Substitutions in a nanobody modelled against toxin RelG

RelG is the toxin of a bacterial toxin-antitoxin pair. The site considered here combines an exposed strand near its amino terminus, the faces of neighboring helices, and a loop and strand from later in the chain. All structures and effects below come from computation, and none has been confirmed by experiment.

Target sequence: MSGYELRITSSAAKSLMKLPRVEQKRIRTAVDALPADPRPHGVTKLSGTTDSYRIRVGNYRIVYTIDDGELIIVVVRIGHRKEVYNR

Starting nanobody sequence: AVQLQASGGGFVQPGGSLRLSCAASGFNVNEYVIGWFRQAPGKEREFVSAILWLLGWTYYADSVKGRFTISRDNSKNTVYLQMNSLRAEDTATYYCAAVRLRVTKRPERYDYWGQGTQVTVSS

A model of the two together, with the target as the first chain:
């Protein structure tokens, strides 16, 4: 049914592991839905040459890439929205 | 050297239970998805279940959801597959396999494989 594989970078996985378990569960639900719906309603396509996207889960933003040729989704970054403003 | 050692197979009546173990060594399990596949005679190897070790995320084939439970023990670097409500169609050789940070049901994507353990469900 779903043709997309899900990968997560080592850095994104480590970032996710540091979050409270409630937030990990919320983010997992969103990430696990991506193979069946890679561009869900409300997704933001990030500017640039890469096929990169961002979804929001509560106060967190999840950045991922889509390769429609290889049918691969890579979760690249998970970060708190405040962390973006502090940089 | 990477090793995956599967054990716990056996003979069981329909409706019975078995618990498989897969002991991992030679790699950092936190960087891996460890999965179970099975192969009946004359059939292709098919996905059963997987766990993304670091996050504890579990995945199941539709045919085993509600009956099988995958888990891990961090202290033993071991994955378990608890198989309940077993049926004749669950009869197969069961293999554990590992792949780095990729959630996939495709056996050809897995880098490391253990030896199989036979599960036979028969009256």
């Amino acid at each position: 049914m779903s043709g997309y594989e899900l990968r997560i970078t080592s850095s994104a996985a480590k970032s996710l592991m540091k979050l409270p378990r409630v937030e990990q569960k919320r983010i997992r639900t969103a990430v696990d839905a991506l193979p069946a719906d890679p561009r869900p309603h409300g997704v933001t396509k990030l500017s640039g040459t890469t096929d990169s996207y961002r979804i929001r889960v509560g106060n967190y933003r999840i950045v991922y890439t889509i390769d429609d040729g290889e049918l691969i989704i890579v979760v690249v970054r998970i970060g708190h929205r405040k962390e973006v403003y502090n940089r | 050297a990477v090793q995956l050692q599967a054990s716990g197979g056996g003979f069981v009546q329909p409706g019975g239970s078995l618990r498989l173990s897969c002991a991992a060594s030679g790699f950092n399990v936190n960087e891996y998805v460890i999965g179970w596949f099975r192969q009946a005679p004359g059939k292709e190897r098919e996905f059963v279940s997987a766990i993304l070790w670091l996050l504890g995320w579990t995945y199941y084939a539709d045919s085993v959801k509600g009956r099988f439970t995958i888990s891990r023990d961090n202290s033993k670097n071991t994955v378990y597959l608890q198989m309940n409500s077993l049926r004749a169609e669950d009869t197969a050789t069961y293999y554990c396999a590992a792949v780095r940070l990729r959630v996939t049901k495709r056996p050809e994507r897995y880098d490391y494989w253990g030896q199989g353990t036979q599960v036979t469900v028969s009256s």

Numbering runs sequentially along each chain and follows no antibody scheme. In the starting model, the nanobody's CDR3 lies along the target strand, with Leu101 and Val103 pairing through backbone hydrogen bonds to target Ile8 and Leu6. CDR2 covers the helical surface around target Leu16, Met17, Arg28 and Asp32, and Glu31 of CDR1 hydrogen-bonds to target Ser10. Every substitution is in the nanobody, and each variant is built from and compared with the best design so far.

The substitution p.Thr104Ser in CDR3 is predicted to strengthen binding. Threonine both hydrogen-bonds to target Glu5 and rests against it, whereas serine keeps only the hydrogen bond. Threonine's extra methyl group may crowd this part of the loop. Ser104 is carried forward.

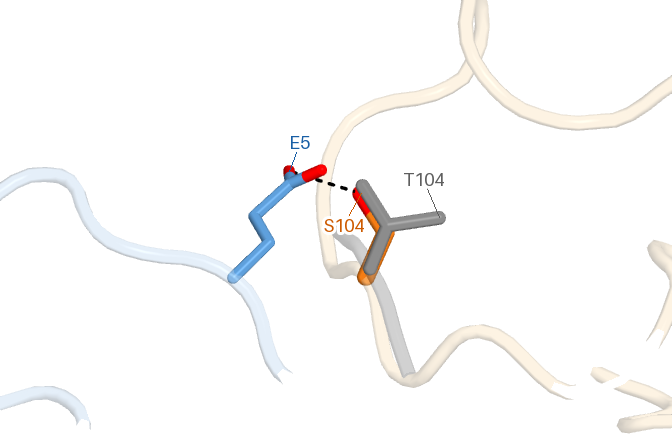
The p.Thr104Ser site beside target Glu5, with the old side chain in gray, the new one in orange and target residues in blue. Here and below, any dashes link polar atoms that lie close in one sampled model; the text goes by what most predictions agree on, which may be fewer bonds.

Combining p.Arg102Gly and p.Arg106Gly in CDR3 is computed to be unfavorable. Arg102 forms a salt bridge with target Glu5 and lies against target Arg7 despite their like charges; glycine only grazes the strand. Position 106 loses an already marginal contact. Elsewhere, binder Arg109 comes close to target Arg7, and binder Trp57 loses touch with target Val31. Reduced packing and a more flexible loop are plausible causes, but the two substitutions cannot be separated.

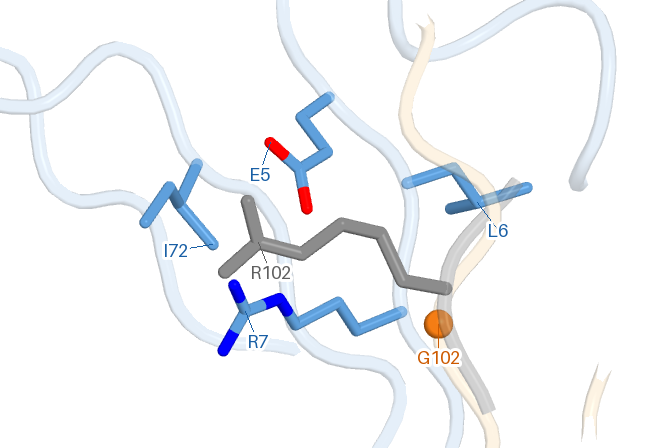
The p.Arg102Gly site with target Glu5, Leu6, Arg7 and Ile72.

In CDR2, p.Trp57Asp is expected to reduce affinity greatly. Tryptophan lies across target Leu16, Arg28 and Val31 on the helices, and with aspartate the nanobody has no reliably modelled position on the target. A short, charged side chain probably cannot cover this largely nonpolar patch, even with an arginine nearby.

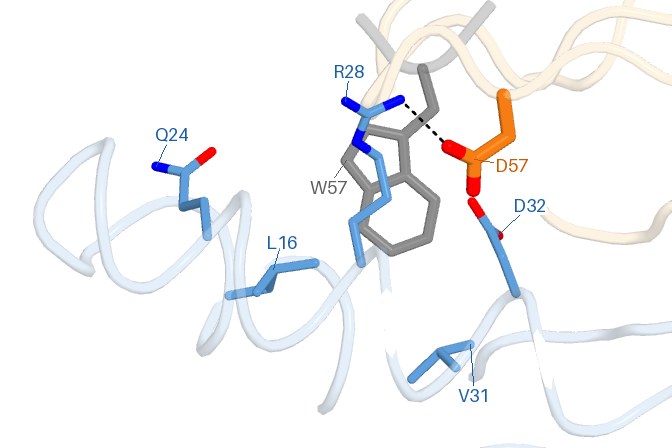
The p.Trp57Asp site among target Leu16, Gln24, Arg28, Val31 and Asp32.

For p.Ser104Asn, the predicted effect is strongly negative. Asparagine retains the hydrogen bond to target Glu5 and adds packing against it. Binder Lys105 now meets target Met1, binder Arg109 approaches the like-charged target Arg7, and binder Trp57 parts from target Val31. The local contacts do not explain so large a loss, though the wider shifts suggest that the bigger side chain displaces the loop.

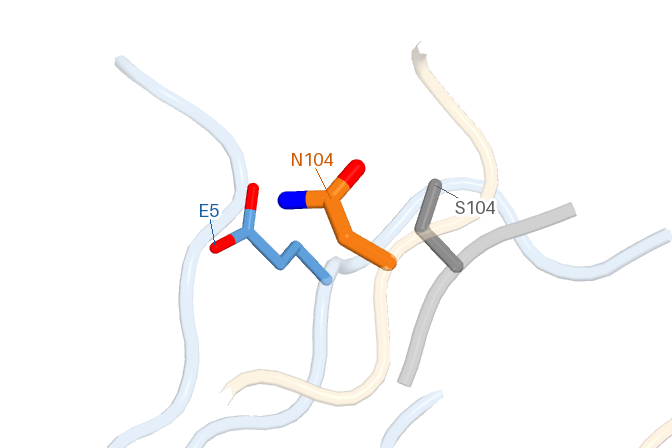
The p.Ser104Asn site next to target Glu5.

The p.Arg102Pro variant is expected to be a much weaker binder. Arginine engages target Glu5 and Arg7, while proline yields no dependable model of the complex. Position 102 sits between the two binder residues that pair with the target backbone, so proline, with its constrained ring and missing amide hydrogen, likely disrupts the strand geometry.

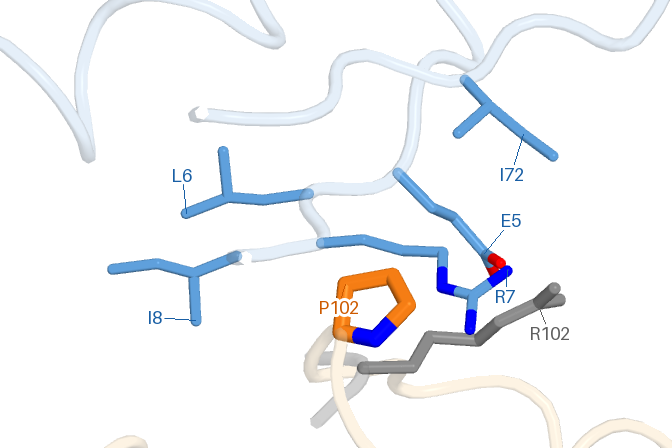
The p.Arg102Pro variant laid onto the earlier design's pose, with target Glu5, Leu6, Arg7, Ile8 and Ile72.

With p.Thr58Val in CDR2, predicted binding is essentially unchanged. Both residues hydrogen-bond to target Arg28 through the backbone, an interaction that should not need the threonine hydroxyl. Thr58 is retained.

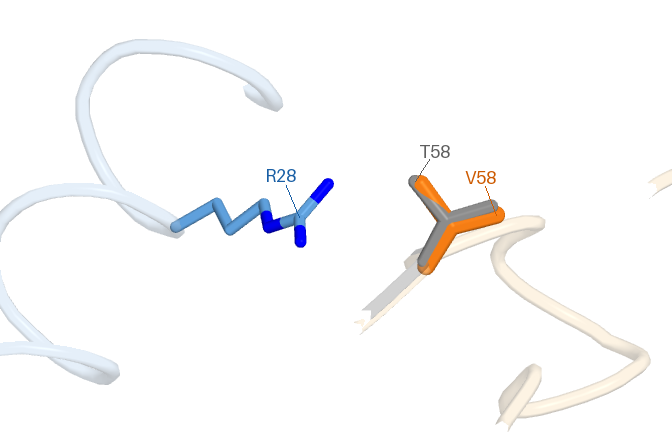
The p.Thr58Val site beside target Arg28.

The computed effect of p.Arg100Gln in CDR3 is about neutral. Arginine only brushes target Arg7 and Ser10, and glutamine has similarly faint contact with Arg7, so this side chain appears to contribute little. Arg100 stays.

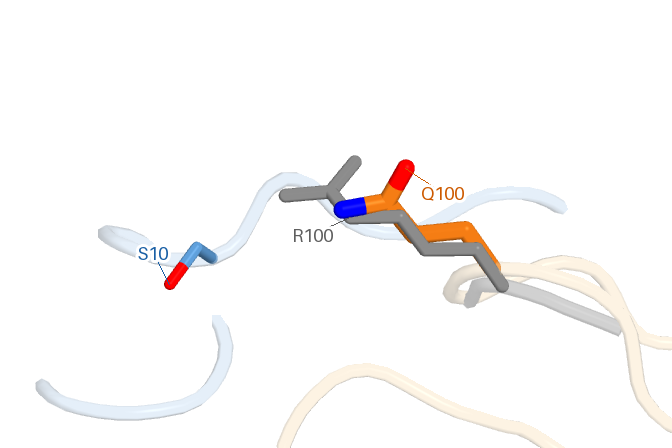
The p.Arg100Gln site near target Ser10.

Further along CDR3, p.Arg109Tyr is predicted to weaken binding. Tyrosine preserves the packing against target Glu5 but cannot reproduce arginine's salt bridge to it. This suggests that positive charge at this position is useful opposite that acidic residue.

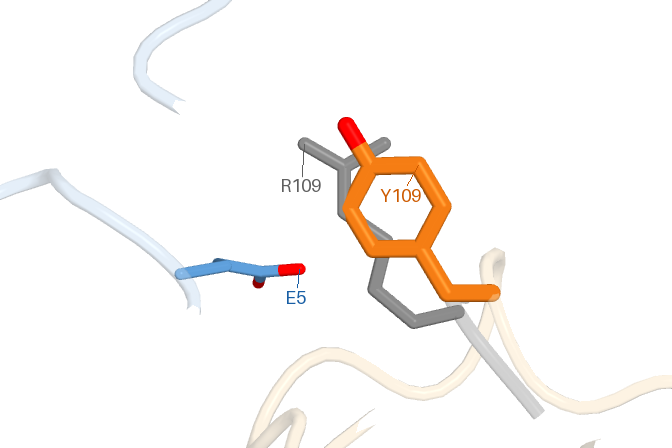
The p.Arg109Tyr site with target Glu5.

Also in CDR3, p.Ser104His is expected to reduce affinity sharply. Serine hydrogen-bonds to target Glu5, whereas the histidine variant cannot be placed on the target with any certainty. Taken with the threonine and asparagine results, this points to a position with little room for a side chain larger than serine.

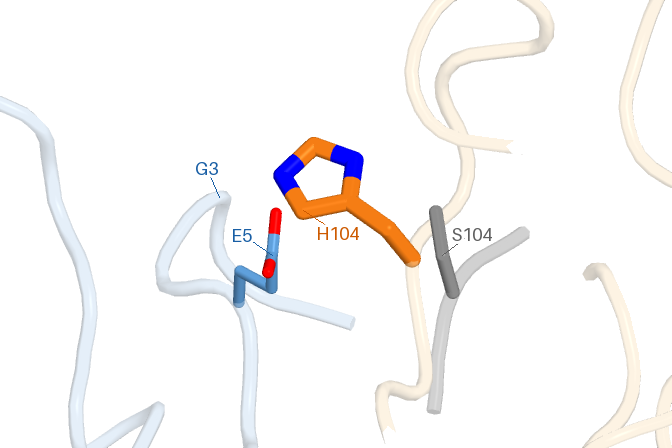
The p.Ser104His site with target Gly3 and Glu5.

The CDR2 substitution p.Trp57Phe is computed to be highly unfavorable. Phenylalanine still contacts target Leu16 and Arg28 but, unlike tryptophan, does not reach Val31. Aromatic character alone seems insufficient, and the broader indole ring probably covers the helical surface more completely than either phenylalanine or aspartate does.

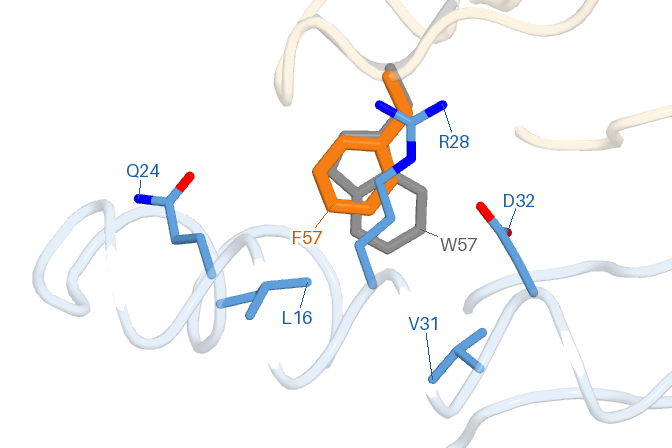
The p.Trp57Phe site among target Leu16, Gln24, Arg28, Val31 and Asp32.

For p.Arg102Leu in CDR3, the predicted effect is positive. Leucine gives up the salt bridge to target Glu5, but it rests against both Glu5 and Arg7 and removes a positive charge from beside the latter. Its neighbors also gain contacts: binder Arg100 and Lys105 form backbone hydrogen bonds to target Arg7 and Glu5, respectively, and binder Arg106 settles against Glu5. An uncharged side chain with some bulk may suit this mixed-charge surface by supplying packing without repulsion. Leu102 joins Ser104 in the best design so far.

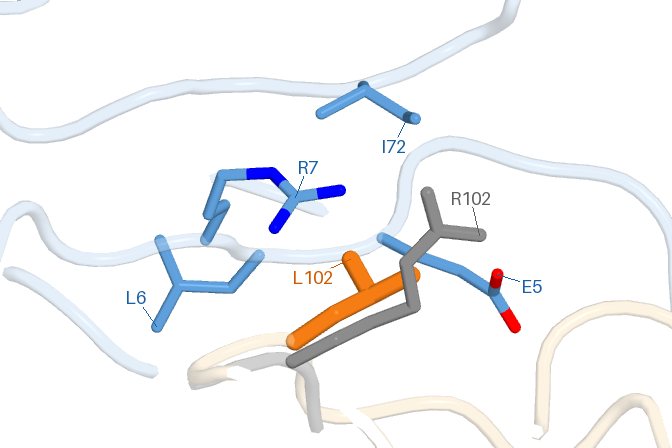
The p.Arg102Leu site with target Glu5, Leu6, Arg7 and Ile72.

Together, p.Tyr59Val in CDR2 and p.Leu101Ile in CDR3 are predicted to weaken binding substantially. Tyr59 hydrogen-bonds to and lies against target Asp32, while valine only skims target Arg28. At position 101, isoleucine touches target Arg7 and Thr9 in place of Ser10, and the backbone pairing with target Ile8 disappears. The backbone hydrogen bonds from binder Arg100 and Lys105 are lost as well, along with a salt bridge from binder Arg109 to target Glu70. Valine may be too short to reach Asp32, and the beta-branched isoleucine may disturb the strand pairing, but the share of each is unknown.

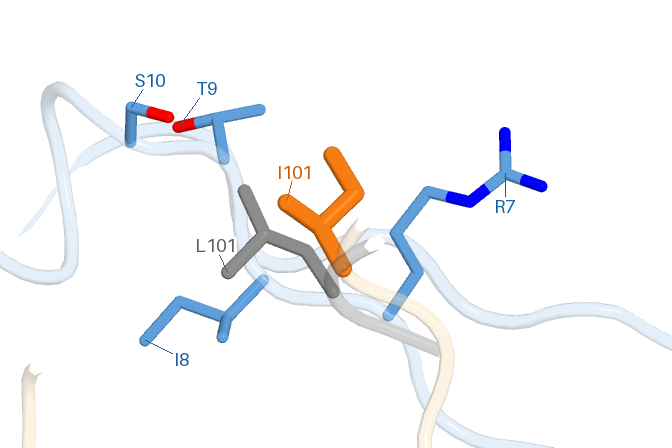
The p.Leu101Ile site with target Arg7, Ile8, Thr9 and Ser10.

The p.Leu102Tyr variant is expected to bind about as well as the best design so far. Tyrosine keeps leucine's packing against target Glu5 and Arg7 and adds a hydrogen bond to Glu5. That gain may be offset by the loss of the backbone hydrogen bonds from binder Arg100 and Lys105, and of a hydrogen bond from binder Arg109 to the backbone of target Glu70. The position seems to accept more than one sizeable uncharged side chain. Leu102 is kept.

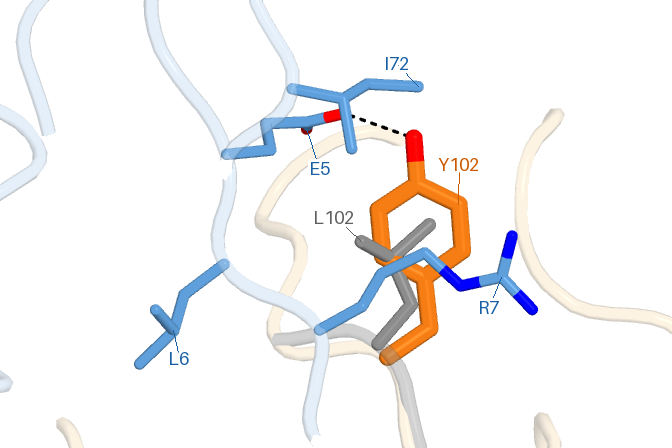
The p.Leu102Tyr site with target Glu5, Leu6, Arg7 and Ile72.

Pairing p.Ser104Phe with p.Arg109Thr in CDR3 has a large negative predicted effect. Phenylalanine trades serine's hydrogen bond to target Glu5 for contact with target Leu6. Arg109 at this stage forms salt bridges with target Glu5 and Glu70, hydrogen-bonds to the Glu70 backbone and leans on target Ile72; threonine makes no lasting contact. Binder Arg106 gains hydrogen bonds to the backbone of target Glu70 and Leu71, and binder Leu54 meets target Lys14, but binder Glu31, Arg100 and Leu101 lose their hydrogen bonds to target Ser10, Arg7 and Ile8. Both bulk at 104 and lost charge at 109 could contribute, as the single substitutions at these positions suggest.

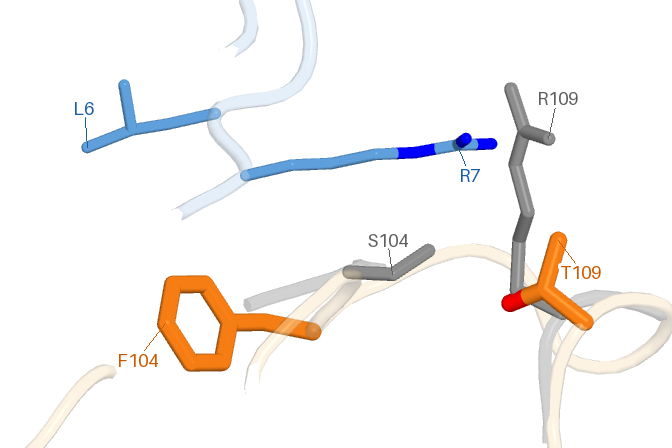
The p.Arg109Thr and p.Ser104Phe sites with target Leu6 and Arg7, with the old binder laid onto the new pose.

The CDR3 pair p.Leu101Met and p.Ser104Gly is expected to enhance affinity. Methionine maintains the backbone pairing with target Ile8, and its side chain lies against that nonpolar residue, where leucine's lies against target Ser10. Glycine gives up the hydrogen bond to target Glu5 and hardly contacts it, and binder Arg106 also loses packing against Glu5. A better hydrophobic match at 101, less crowding at 104, or both could account for the gain, since neither substitution is tested alone. Both are carried forward.

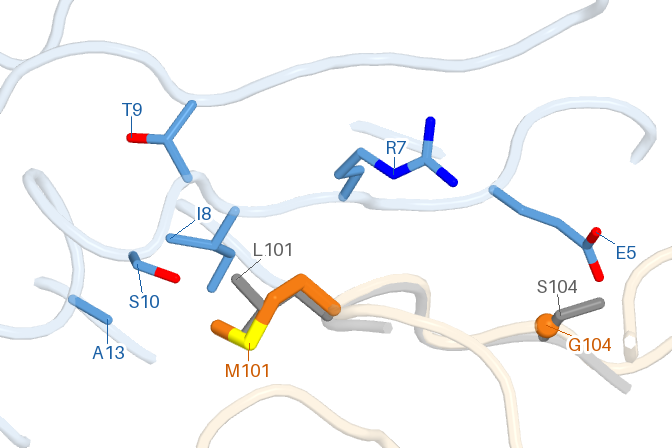
The p.Leu101Met and p.Ser104Gly sites with target Glu5, Arg7, Ile8, Thr9, Ser10 and Ala13.

In the same loop, p.Lys105Pro is computed to be unfavorable. Lysine hydrogen-bonds to target Glu5 through its backbone, while proline instead rests against target Met1 and Glu5. Binder Arg106 picks up a backbone hydrogen bond and packing with Glu5, but these apparently do not compensate. Proline's lack of an amide hydrogen and its restriction of the loop's shape are plausible causes, and Lys105 stays.

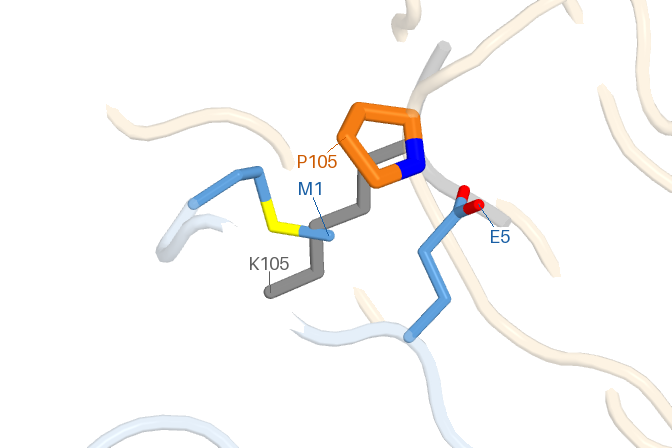
The p.Lys105Pro site beside target Met1 and Glu5.

The best design overall carries p.Leu101Met, p.Arg102Leu and p.Thr104Gly relative to the starting nanobody. It is expected to be a much stronger binder than the start, and its interface is modelled with confidence.

Final nanobody sequence: AVQLQASGGGFVQPGGSLRLSCAASGFNVNEYVIGWFRQAPGKEREFVSAILWLLGWTYYADSVKGRFTISRDNSKNTVYLQMNSLRAEDTATYYCAAVRMLVGKRPERYDYWGQGTQVTVSS

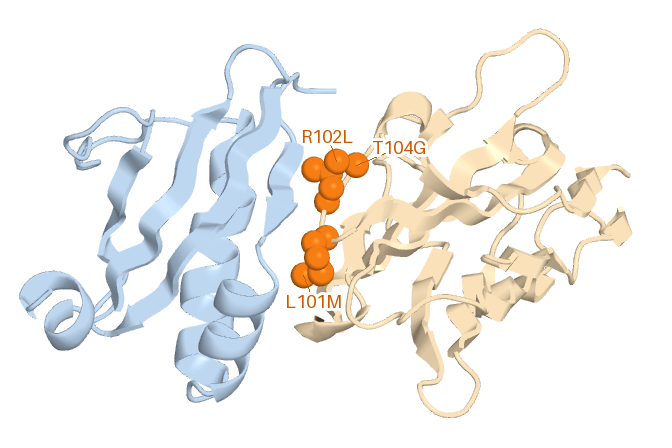
The whole final complex, with the target in pale blue, the nanobody in pale orange and the side chains that differ from the start as orange spheres.

Against RelG, the predictions favor a CDR3 that pairs with the target strand, joining the backbone of binder positions 101 and 103 to target Ile8 and Leu6. They favor a sizeable uncharged residue at 102, such as leucine or tyrosine, over target Glu5 and Arg7, and a very small one at 104: serine, or glycine together with methionine at 101. Arginine is preferred at 109, where it reaches target Glu5 and Glu70. On the helices, the models call for tryptophan at binder position 57, which finally lies against target Ile8, Leu16 and Arg28, accompanied by binder Leu54 and Leu55 on target Met17 and binder Tyr59 on target Asp32. Binder positions 58 and 100 tolerate the replacements tried. The predictions disfavor a smaller side chain at 57, added bulk at 104, loss of positive charge at 109 and proline at 102 or 105, as well as the combinations of glycines at 102 and 106 and of valine at 59 with isoleucine at 101.